Student: The target is a pyridoxamine 5'-phosphate oxidase family protein from an Anaerolineales bacterium, possibly just one domain of it. The binder is an antibody Fv with heavy (HC) and light (LC) chains, each numbered sequentially.

Target: MSTQTIPAKAPARLLQERNIWLATNRPDGRPHLTPIWFIWQEDKIFICMKPDSVKARNLAANNAVALSLEDGSDVVICEGTAEYVAPPWSPALMAAFKAKYNWQIDEDKDYGHVMAITPQKWLSWGPA

Starting binder: VH: QVQLVQSGAEVRKPGASVKVSCKASGDTFKFSDISWVRQAPGQGLEWMGGIIVANGTTNYAQAFQGRVTITANESTSTAYMELSSLRSEDTAIYYCARISSYAWGLAYWGAGTLVTVSS VL: DIQMTQSPSTLSASIGDRVTITCRASEGISKYLAWYQQKPGKAPKLLIYKASNLESGAPSRFSGSGSGTDFTLTISSLQPDDFATYYCQQSYSGILTFGGGTKLEIK

The two are predicted to dock like this:
Amino acid sequence: MSTQTIPAKAPARLLQERNIWLATNRPDGRPHLTPIWFIWQEDKIFICMKPDSVKARNLAANNAVALSLEDGSDVVICEGTAEYVAPPWSPALMAAFKAKYNWQIDEDKDYGHVMAITPQKWLSWGPA
Amino acid sequence: QVQLVQSGAEVRKPGASVKVSCKASGDTFKFSDISWVRQAPGQGLEWMGGIIVANGTTNYAQAFQGRVTITANESTSTAYMELSSLRSEDTAIYYCARISSYAWGLAYWGAGTLVTVSS
Amino acid sequence: DIQMTQSPSTLSASIGDRVTITCRASEGISKYLAWYQQKPGKAPKLLIYKASNLESGAPSRFSGSGSGTDFTLTISSLQPDDFATYYCQQSYSGILTFGGGTKLEIK
């Protein structure tokens, strides 16, 4: 089921679930897939990564992404675009990472590269 | 190793405009947050504005609103600051500086560009 | 724009002295304050970030403290290389602002 509107089950699952799989595009077109911690806030998915990581380089060249929650039977998939979020980061965003992961992202020397993903298309199916 | 290289000194008459360049070295210019800071002779530091290169978002200090325009060119890794309607009190050294996303502070500075406004 | 008030504007001190410079923000800025050292003819140099973190390469005699609106920079034992002008700057807002500066002079 493909929609531009967020599926009814997605918000609660995005708040509760701890990992999301992120697909990015390498410059040569080969896919890259990795799990990542995330925050659902303000109708966006926020992620943090190392500035010199493969996913950071991929997103610099091509900001198209796909994301999937972990359950392959009760599916939530999001397609969208990623945009860089410069400091200062909002207090609400920092508090959300602290609450969900006990992670003070503004104190992390390694994972200081923040991206915001704007969903454009949702795919969802499985038990109601 | 971030380096910021600024264009050379400029002389202008009142009422003119000036555009100063700041070339960054490094392969991450797209994710740069570049500020412009000026310092008049014998005076303190004055933040003018900045640009987030990745999305073109600019912020300007209230004192410069309407007179300053900050832009960036990703293909040349260069940021620009243009100041219009120049007055003699705009005589200053103009620095570009890059924010460290870790420190949330201006960790990398250019050497400065002297702009002299005289009749 | 958040206003930063720095004091004193000028400070005379001797080598070996303990020196304290203060900075006050017009509204709460949490820990997001930086300190810069500037010598004549040179660009400013980041010294302390997020109120209390010493920048790599900065001497350990420098320390910063504070949060909210009131912040201090302390030099525990003044050295000849420390005679300079010091600026605070808030990074809490997307519009940055500097304090007026403190010129530290030899007594």

Where is the site?

Tutor: It spans the target's helix around Ala60, strands carrying Tyr84 and His113, a proline-rich loop around Pro87, and a charged loop from Asp106 to Lys109. Binder residues always carry HC or LC here; the rest are the target's. All the structures and binding effects we discuss are computed, not measured.

Student: What do HC Ser101Val in CDR-H3 and LC Gly94Ile in CDR-L3 do together?

Tutor: Predicted affinity is essentially unchanged, so neither is kept. HC Val101 retains Pro87 and adds Gly112, and LC Ile94 rests against Pro88, which glycine only grazed. HC Tyr102 loses Asp108, perhaps offsetting those gains.

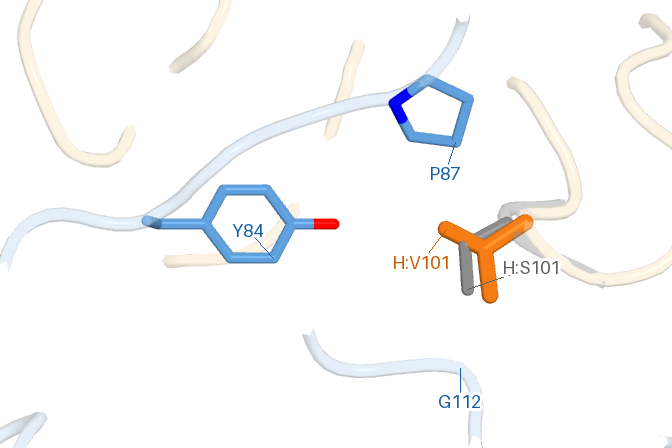
HC Ser101Val near Tyr84, Pro87 and Gly112, with the old side chain gray, the new one orange and target residues blue. In every panel, a dashed line is a polar contact in that particular model; the text counts only contacts that most of the models share.

Student: What about HC Phe31Trp in CDR-H1?

Tutor: It is predicted to boost binding and becomes the current lead. Tryptophan keeps phenylalanine's contacts with Ala60, Tyr84 and His113 and also reaches Leu59 and Met115. The larger ring probably fills this mostly hydrophobic patch between helix and strands better, though HC Tyr102 again loses Asp108.

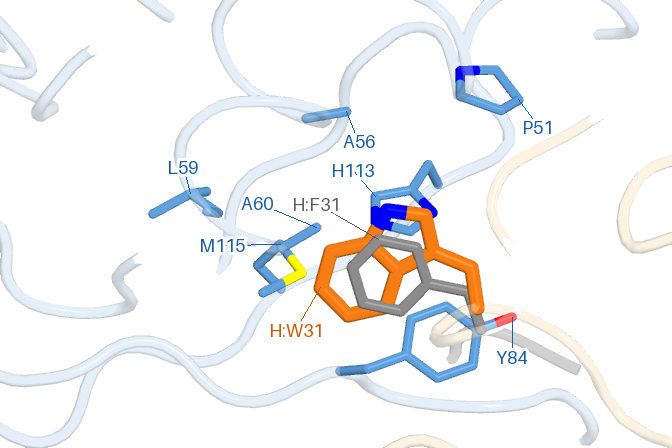
HC Phe31Trp with Leu59, Ala60, Tyr84, His113 and Met115.

Student: And HC Thr28Ile in CDR-H1 with LC Gly94Gln?

Tutor: The pair comes out ahead in the prediction, and both join the current lead. Threonine only brushed Ala60, whereas HC Ile28 lies against Arg57, plausibly along its nonpolar stem. LC Gln94 settles against Pro88, HC Trp31 gains a hydrogen bond to the Ala56 backbone, and HC Ser101 meets Gly112. Neither mutation can take sole credit.

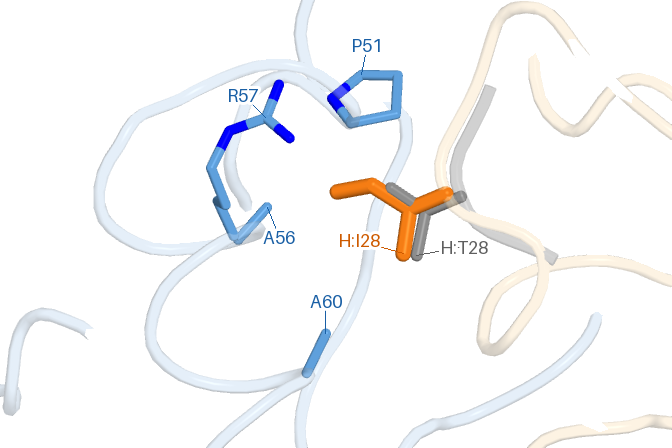
HC Thr28Ile with Ala56, Arg57 and Ala60.

Student: How do HC Asp33Glu in CDR-H1 and LC Tyr32Gly in CDR-L1 fare?

Tutor: Predicted affinity falls, so the current lead stays. The longer HC Glu33 hydrogen-bonds to Tyr84, where aspartate only skimmed Ala86 and Pro87. But glycine gives up LC Tyr32's hydrogen bond to Asp106, and LC Lys31 loses its salt bridges to Asp106 and Glu107. Those losses may outweigh the gain.

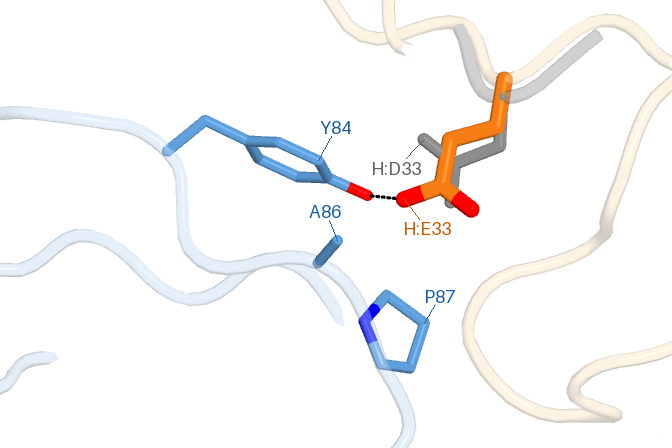
HC Asp33Glu with Tyr84, Ala86 and Pro87.

Student: What happens with HC Tyr102Phe in CDR-H3?

Tutor: It is predicted to diminish binding and is dropped. Phenylalanine keeps Lys109 and adds Glu107 and Asp108, while HC Ser101 loses Gly112. The contacts don't clearly explain the decline, though a ring without its hydroxyl may suit such charged surroundings less well.

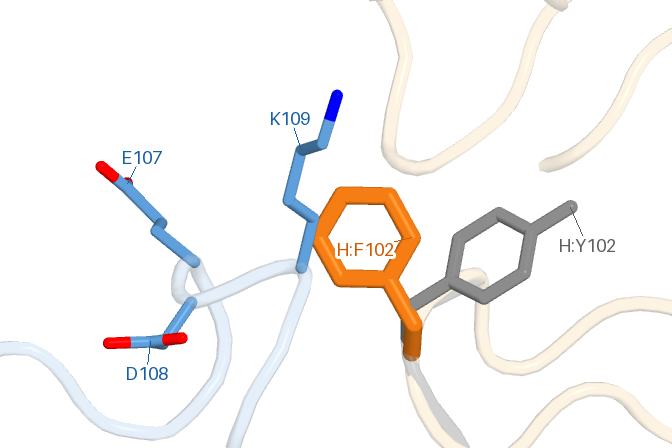
HC Tyr102Phe with Glu107, Asp108 and Lys109.

Student: And HC Ile28Trp?

Tutor: This candidate is expected to be a much weaker binder. Isoleucine's contact with Arg57 disappears, and tryptophan finds no lasting partner. HC Ser101 also shifts from Gly112 to Pro87, so the bulky ring may fit poorly beside the helix and nudge the antibody.

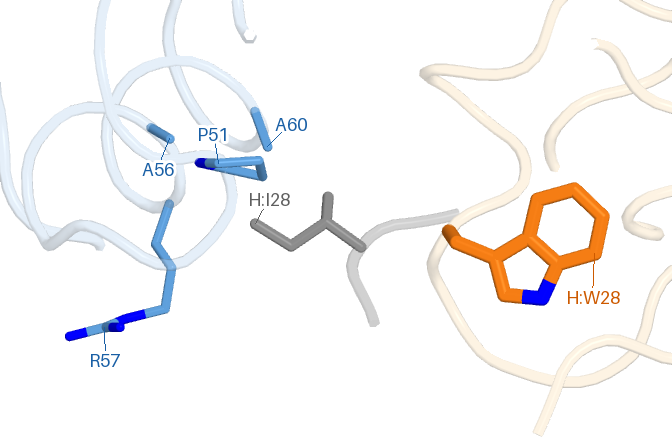
HC Ile28Trp with Ala56, Arg57 and Ala60.

Student: What of HC Leu106Phe in CDR-H3 with LC Ser91Ala in CDR-L3?

Tutor: The prediction comes out about level, and the current lead stands. Neither residue at HC 106 engages the target steadily, and LC 91 only grazes Pro88 either way, which may explain the indifference.

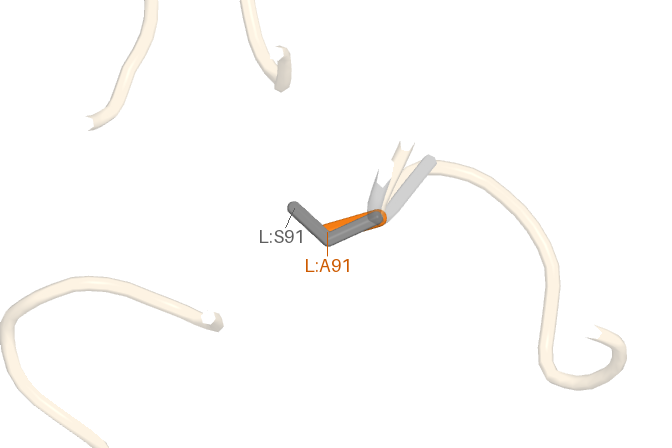
LC Ser91Ala, with no target residue near enough to draw.

Student: How about HC Ile52Leu in CDR-H2 with LC Tyr32His?

Tutor: They are predicted to destabilize the complex greatly. HC Leu52 touches Tyr84 and Ala86 just as isoleucine did. LC His32 trades the Asp106 hydrogen bond for contact with Pro88, LC Lys31 loses its Glu107 salt bridge, and LC Gln94 leaves Pro88. The visible damage is in the light chain, but either mutation could contribute.

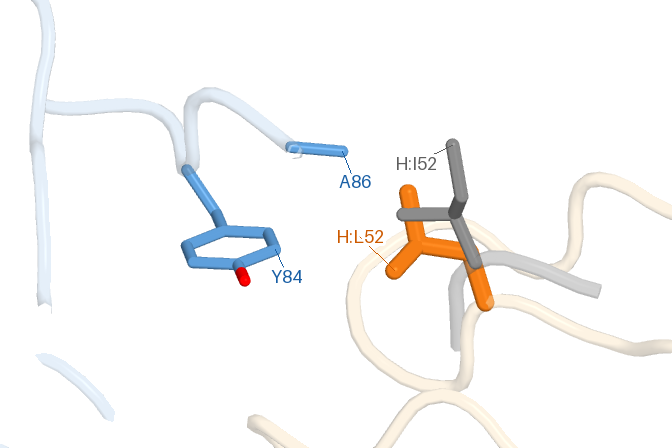
HC Ile52Leu with Tyr84 and Ala86.

Student: And HC Ile28Leu with HC Lys30Ser, both in CDR-H1?

Tutor: Predicted affinity falls sharply. HC Leu28 leaves Arg57 and only skims Ala60, while the short HC Ser30 loses lysine's contact with Ala60. HC Trp31's hydrogen bond to Ala56 goes too. The loop's hold on the helix seems to loosen, though the blame can't be divided.

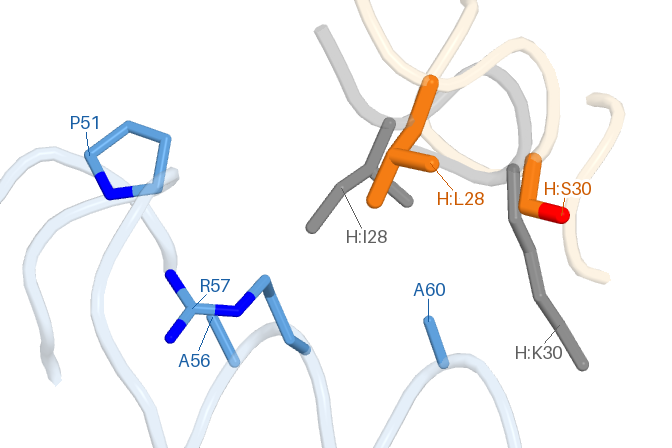
HC Ile28Leu and HC Lys30Ser with Ala56, Arg57 and Ala60.

Student: What does LC Tyr32Arg do?

Tutor: It comes out far behind in the prediction. A positive charge might seem to suit Asp106, but arginine loses tyrosine's hydrogen bond there and merely brushes Pro88, Trp89 and Met94. LC Lys31's salt bridges vanish as well. Tyrosine's rigid ring probably positions its hydroxyl in a way that flexible arginine cannot match.

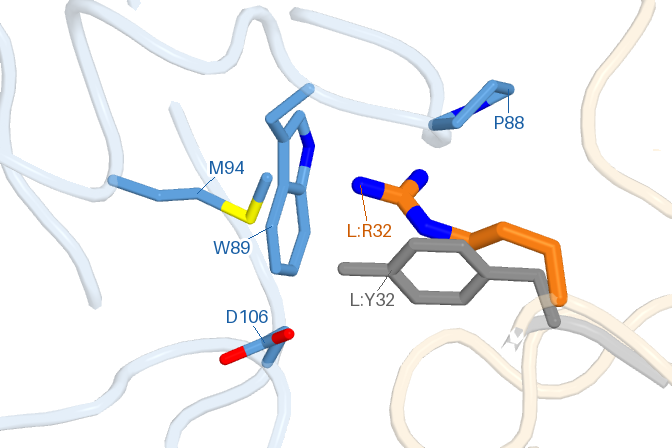
LC Tyr32Arg with Pro88, Trp89, Met94 and Asp106.

Student: And HC Asn55Leu in CDR-H2 with LC Tyr92His in CDR-L3?

Tutor: These are predicted to stabilize the complex, and both enter the current lead. Asparagine hardly reached Tyr84, whereas HC Leu55 leans on Glu83, presumably against its carbon chain. LC 92 only grazes Pro88 before and after. Elsewhere, LC Asn53 gains a hydrogen bond to Glu107 and LC Gln94 to the Pro87 backbone, while HC Trp104 loses Met94. The gain belongs to the pair.

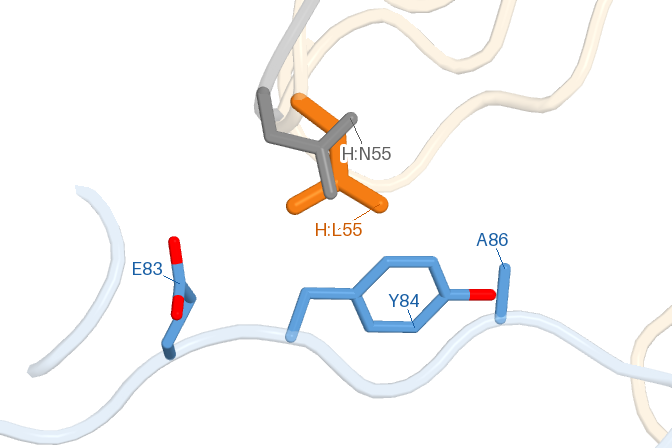
HC Asn55Leu with Glu83, Tyr84 and Ala86.

Student: What about LC Tyr32His alone?

Tutor: It is expected to be a weaker binder than the current lead. Histidine, perhaps too short, loses Asp106 and makes no stable contact. The newly gained hydrogen bonds and HC Leu55's contact with Glu83 also disappear.

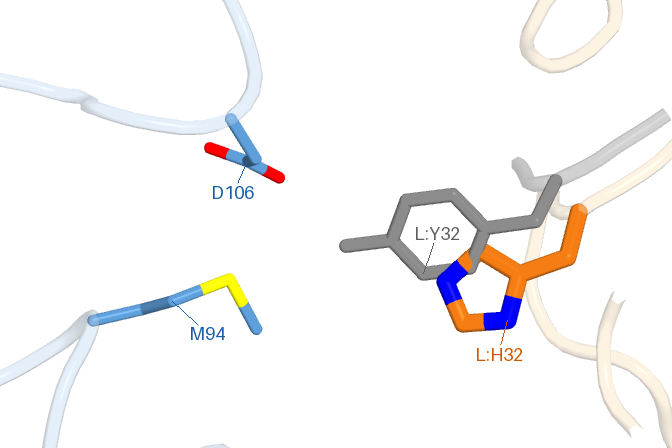
LC Tyr32His with Met94 and Asp106.

Student: And HC Ala54Phe in CDR-H2 with LC Tyr32Arg?

Tutor: The pair is predicted to diminish binding severely. HC Ala54 sat against Tyr84 and LC Tyr32 bonded to Asp106, but this candidate's placement is too uncertain to describe new contacts. The arginine was already unfavorable alone, so phenylalanine's own effect is unknown.

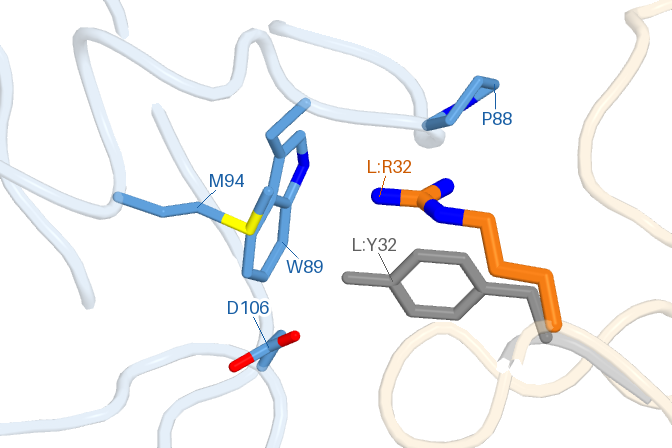
LC Tyr32Arg, overlaid on the earlier design's pose, with Pro88, Trp89, Met94 and Asp106.

Student: How does HC Trp31Tyr fare?

Tutor: Predicted affinity falls steeply. Tyrosine keeps Ala60, Tyr84, His113 and Met115, but loses Leu59, and its backbone hydrogen-bond partner is Ala60 instead of Ala56. Farther away, HC Leu55 loses Glu83 and HC Trp104 loses Asp106. Like phenylalanine, it seems too small to fill the patch.

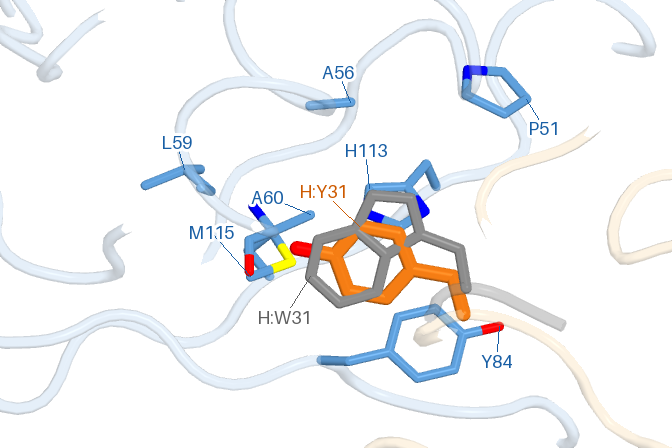
HC Trp31Tyr with Ala56, Leu59, Ala60, Tyr84, His113 and Met115.

Student: And HC Tyr102Arg?

Tutor: It is predicted to destabilize the complex markedly. Arginine stays against Lys109 and adds a hydrogen bond to its backbone, but puts like charges side by side. Contacts with Glu83, Asp106 and the Pro87 backbone are lost elsewhere. Taken with phenylalanine's result, this suggests the position prefers a neutral ring with a polar tip.

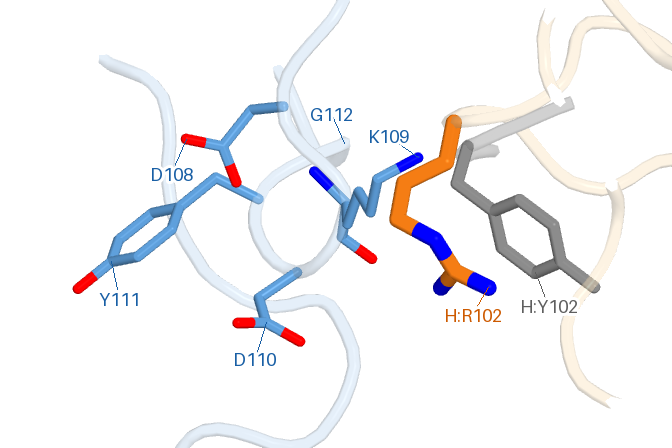
HC Tyr102Arg with Asp108, Lys109 and Gly112.

Student: What about LC Tyr49Asp in the framework with LC Gln94Tyr?

Tutor: They come out behind in the prediction. LC Asp49 loses tyrosine's faint touch on Lys109 and brings negative charge near a largely acidic loop. LC Tyr94 covers Pro87 and Pro88 but forfeits glutamine's hydrogen bond to the Pro87 backbone. New contacts elsewhere, including HC Ile99 with Pro87, apparently don't compensate.

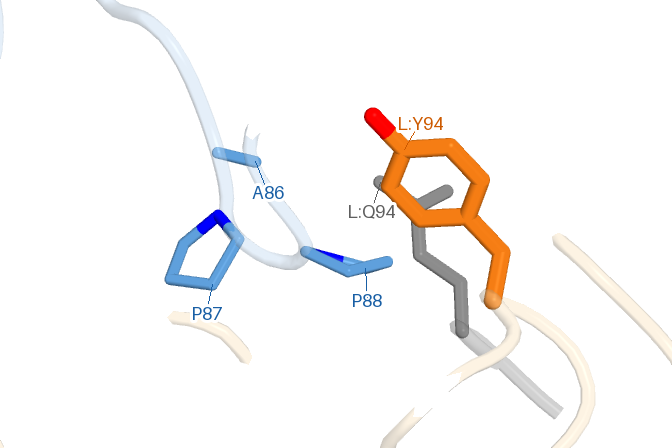
LC Gln94Tyr with Ala86, Pro87 and Pro88.

Student: And HC Ile28Thr with HC Val53Pro in CDR-H2?

Tutor: This candidate is expected to be a far weaker binder. HC Thr28 loses isoleucine's contacts with Ala56 and Arg57, and HC Trp31 loses its Ala56 hydrogen bond. HC 53 has no steady partner either way, but proline may bend the loop, since HC Ala54 leaves Tyr84 and HC Leu55 leaves Glu83. The two effects can't be separated.

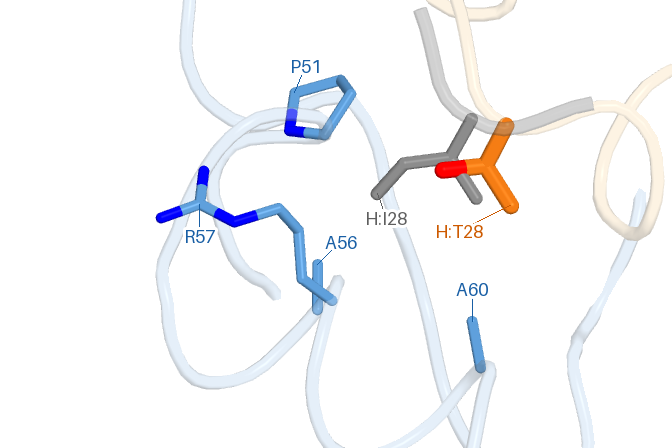
HC Ile28Thr with Ala56, Arg57 and Ala60.

Student: Which design is best overall?

Tutor: The one carrying HC Thr28Ile, HC Phe31Trp, HC Asn55Leu, LC Tyr92His and LC Gly94Gln. It comes out far ahead of the start in the prediction, with a confidently modelled interface.

Final binder: VH: QVQLVQSGAEVRKPGASVKVSCKASGDIFKWSDISWVRQAPGQGLEWMGGIIVALGTTNYAQAFQGRVTITANESTSTAYMELSSLRSEDTAIYYCARISSYAWGLAYWGAGTLVTVSS VL: DIQMTQSPSTLSASIGDRVTITCRASEGISKYLAWYQQKPGKAPKLLIYKASNLESGAPSRFSGSGSGTDFTLTISSLQPDDFATYYCQQSHSQILTFGGGTKLEIK

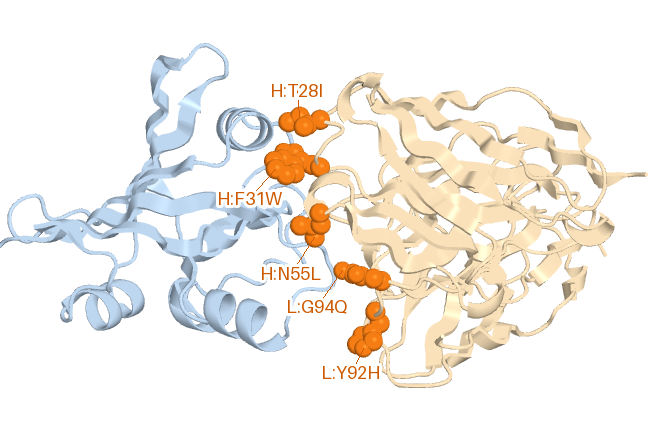
The whole final complex, target pale blue and binder pale orange, with side chains that differ from the start as orange spheres.

Student: So what does this target want from a binder?

Tutor: The predictions favor tryptophan at HC 31, filling the patch around Leu59, Tyr84 and Met115, with isoleucine at HC 28 and lysine at HC 30 along the helix. At the charged loop, they favor tyrosines at LC 32 and HC 102, alongside LC Lys31's salt bridges and hydrogen bonds from LC Lys50 and LC Asn53. Nonpolar HC Ile52, HC Ala54 and HC Leu55 cover the stretch from Glu83 to Ala86, while HC Trp104 and polar LC Gln94 meet the proline-rich loop. Support for HC 30, 52, 54 and 55 and LC 94 comes only from paired mutations, and HC Trp104, LC Lys31, LC Lys50 and LC Asn53 are never varied.

The predictions argue against a smaller ring at HC 31, a bulky one at HC 28, and replacing either tyrosine, even with an arginine that looks suited to nearby acids. A new local contact tends not to pay when established ones are lost elsewhere.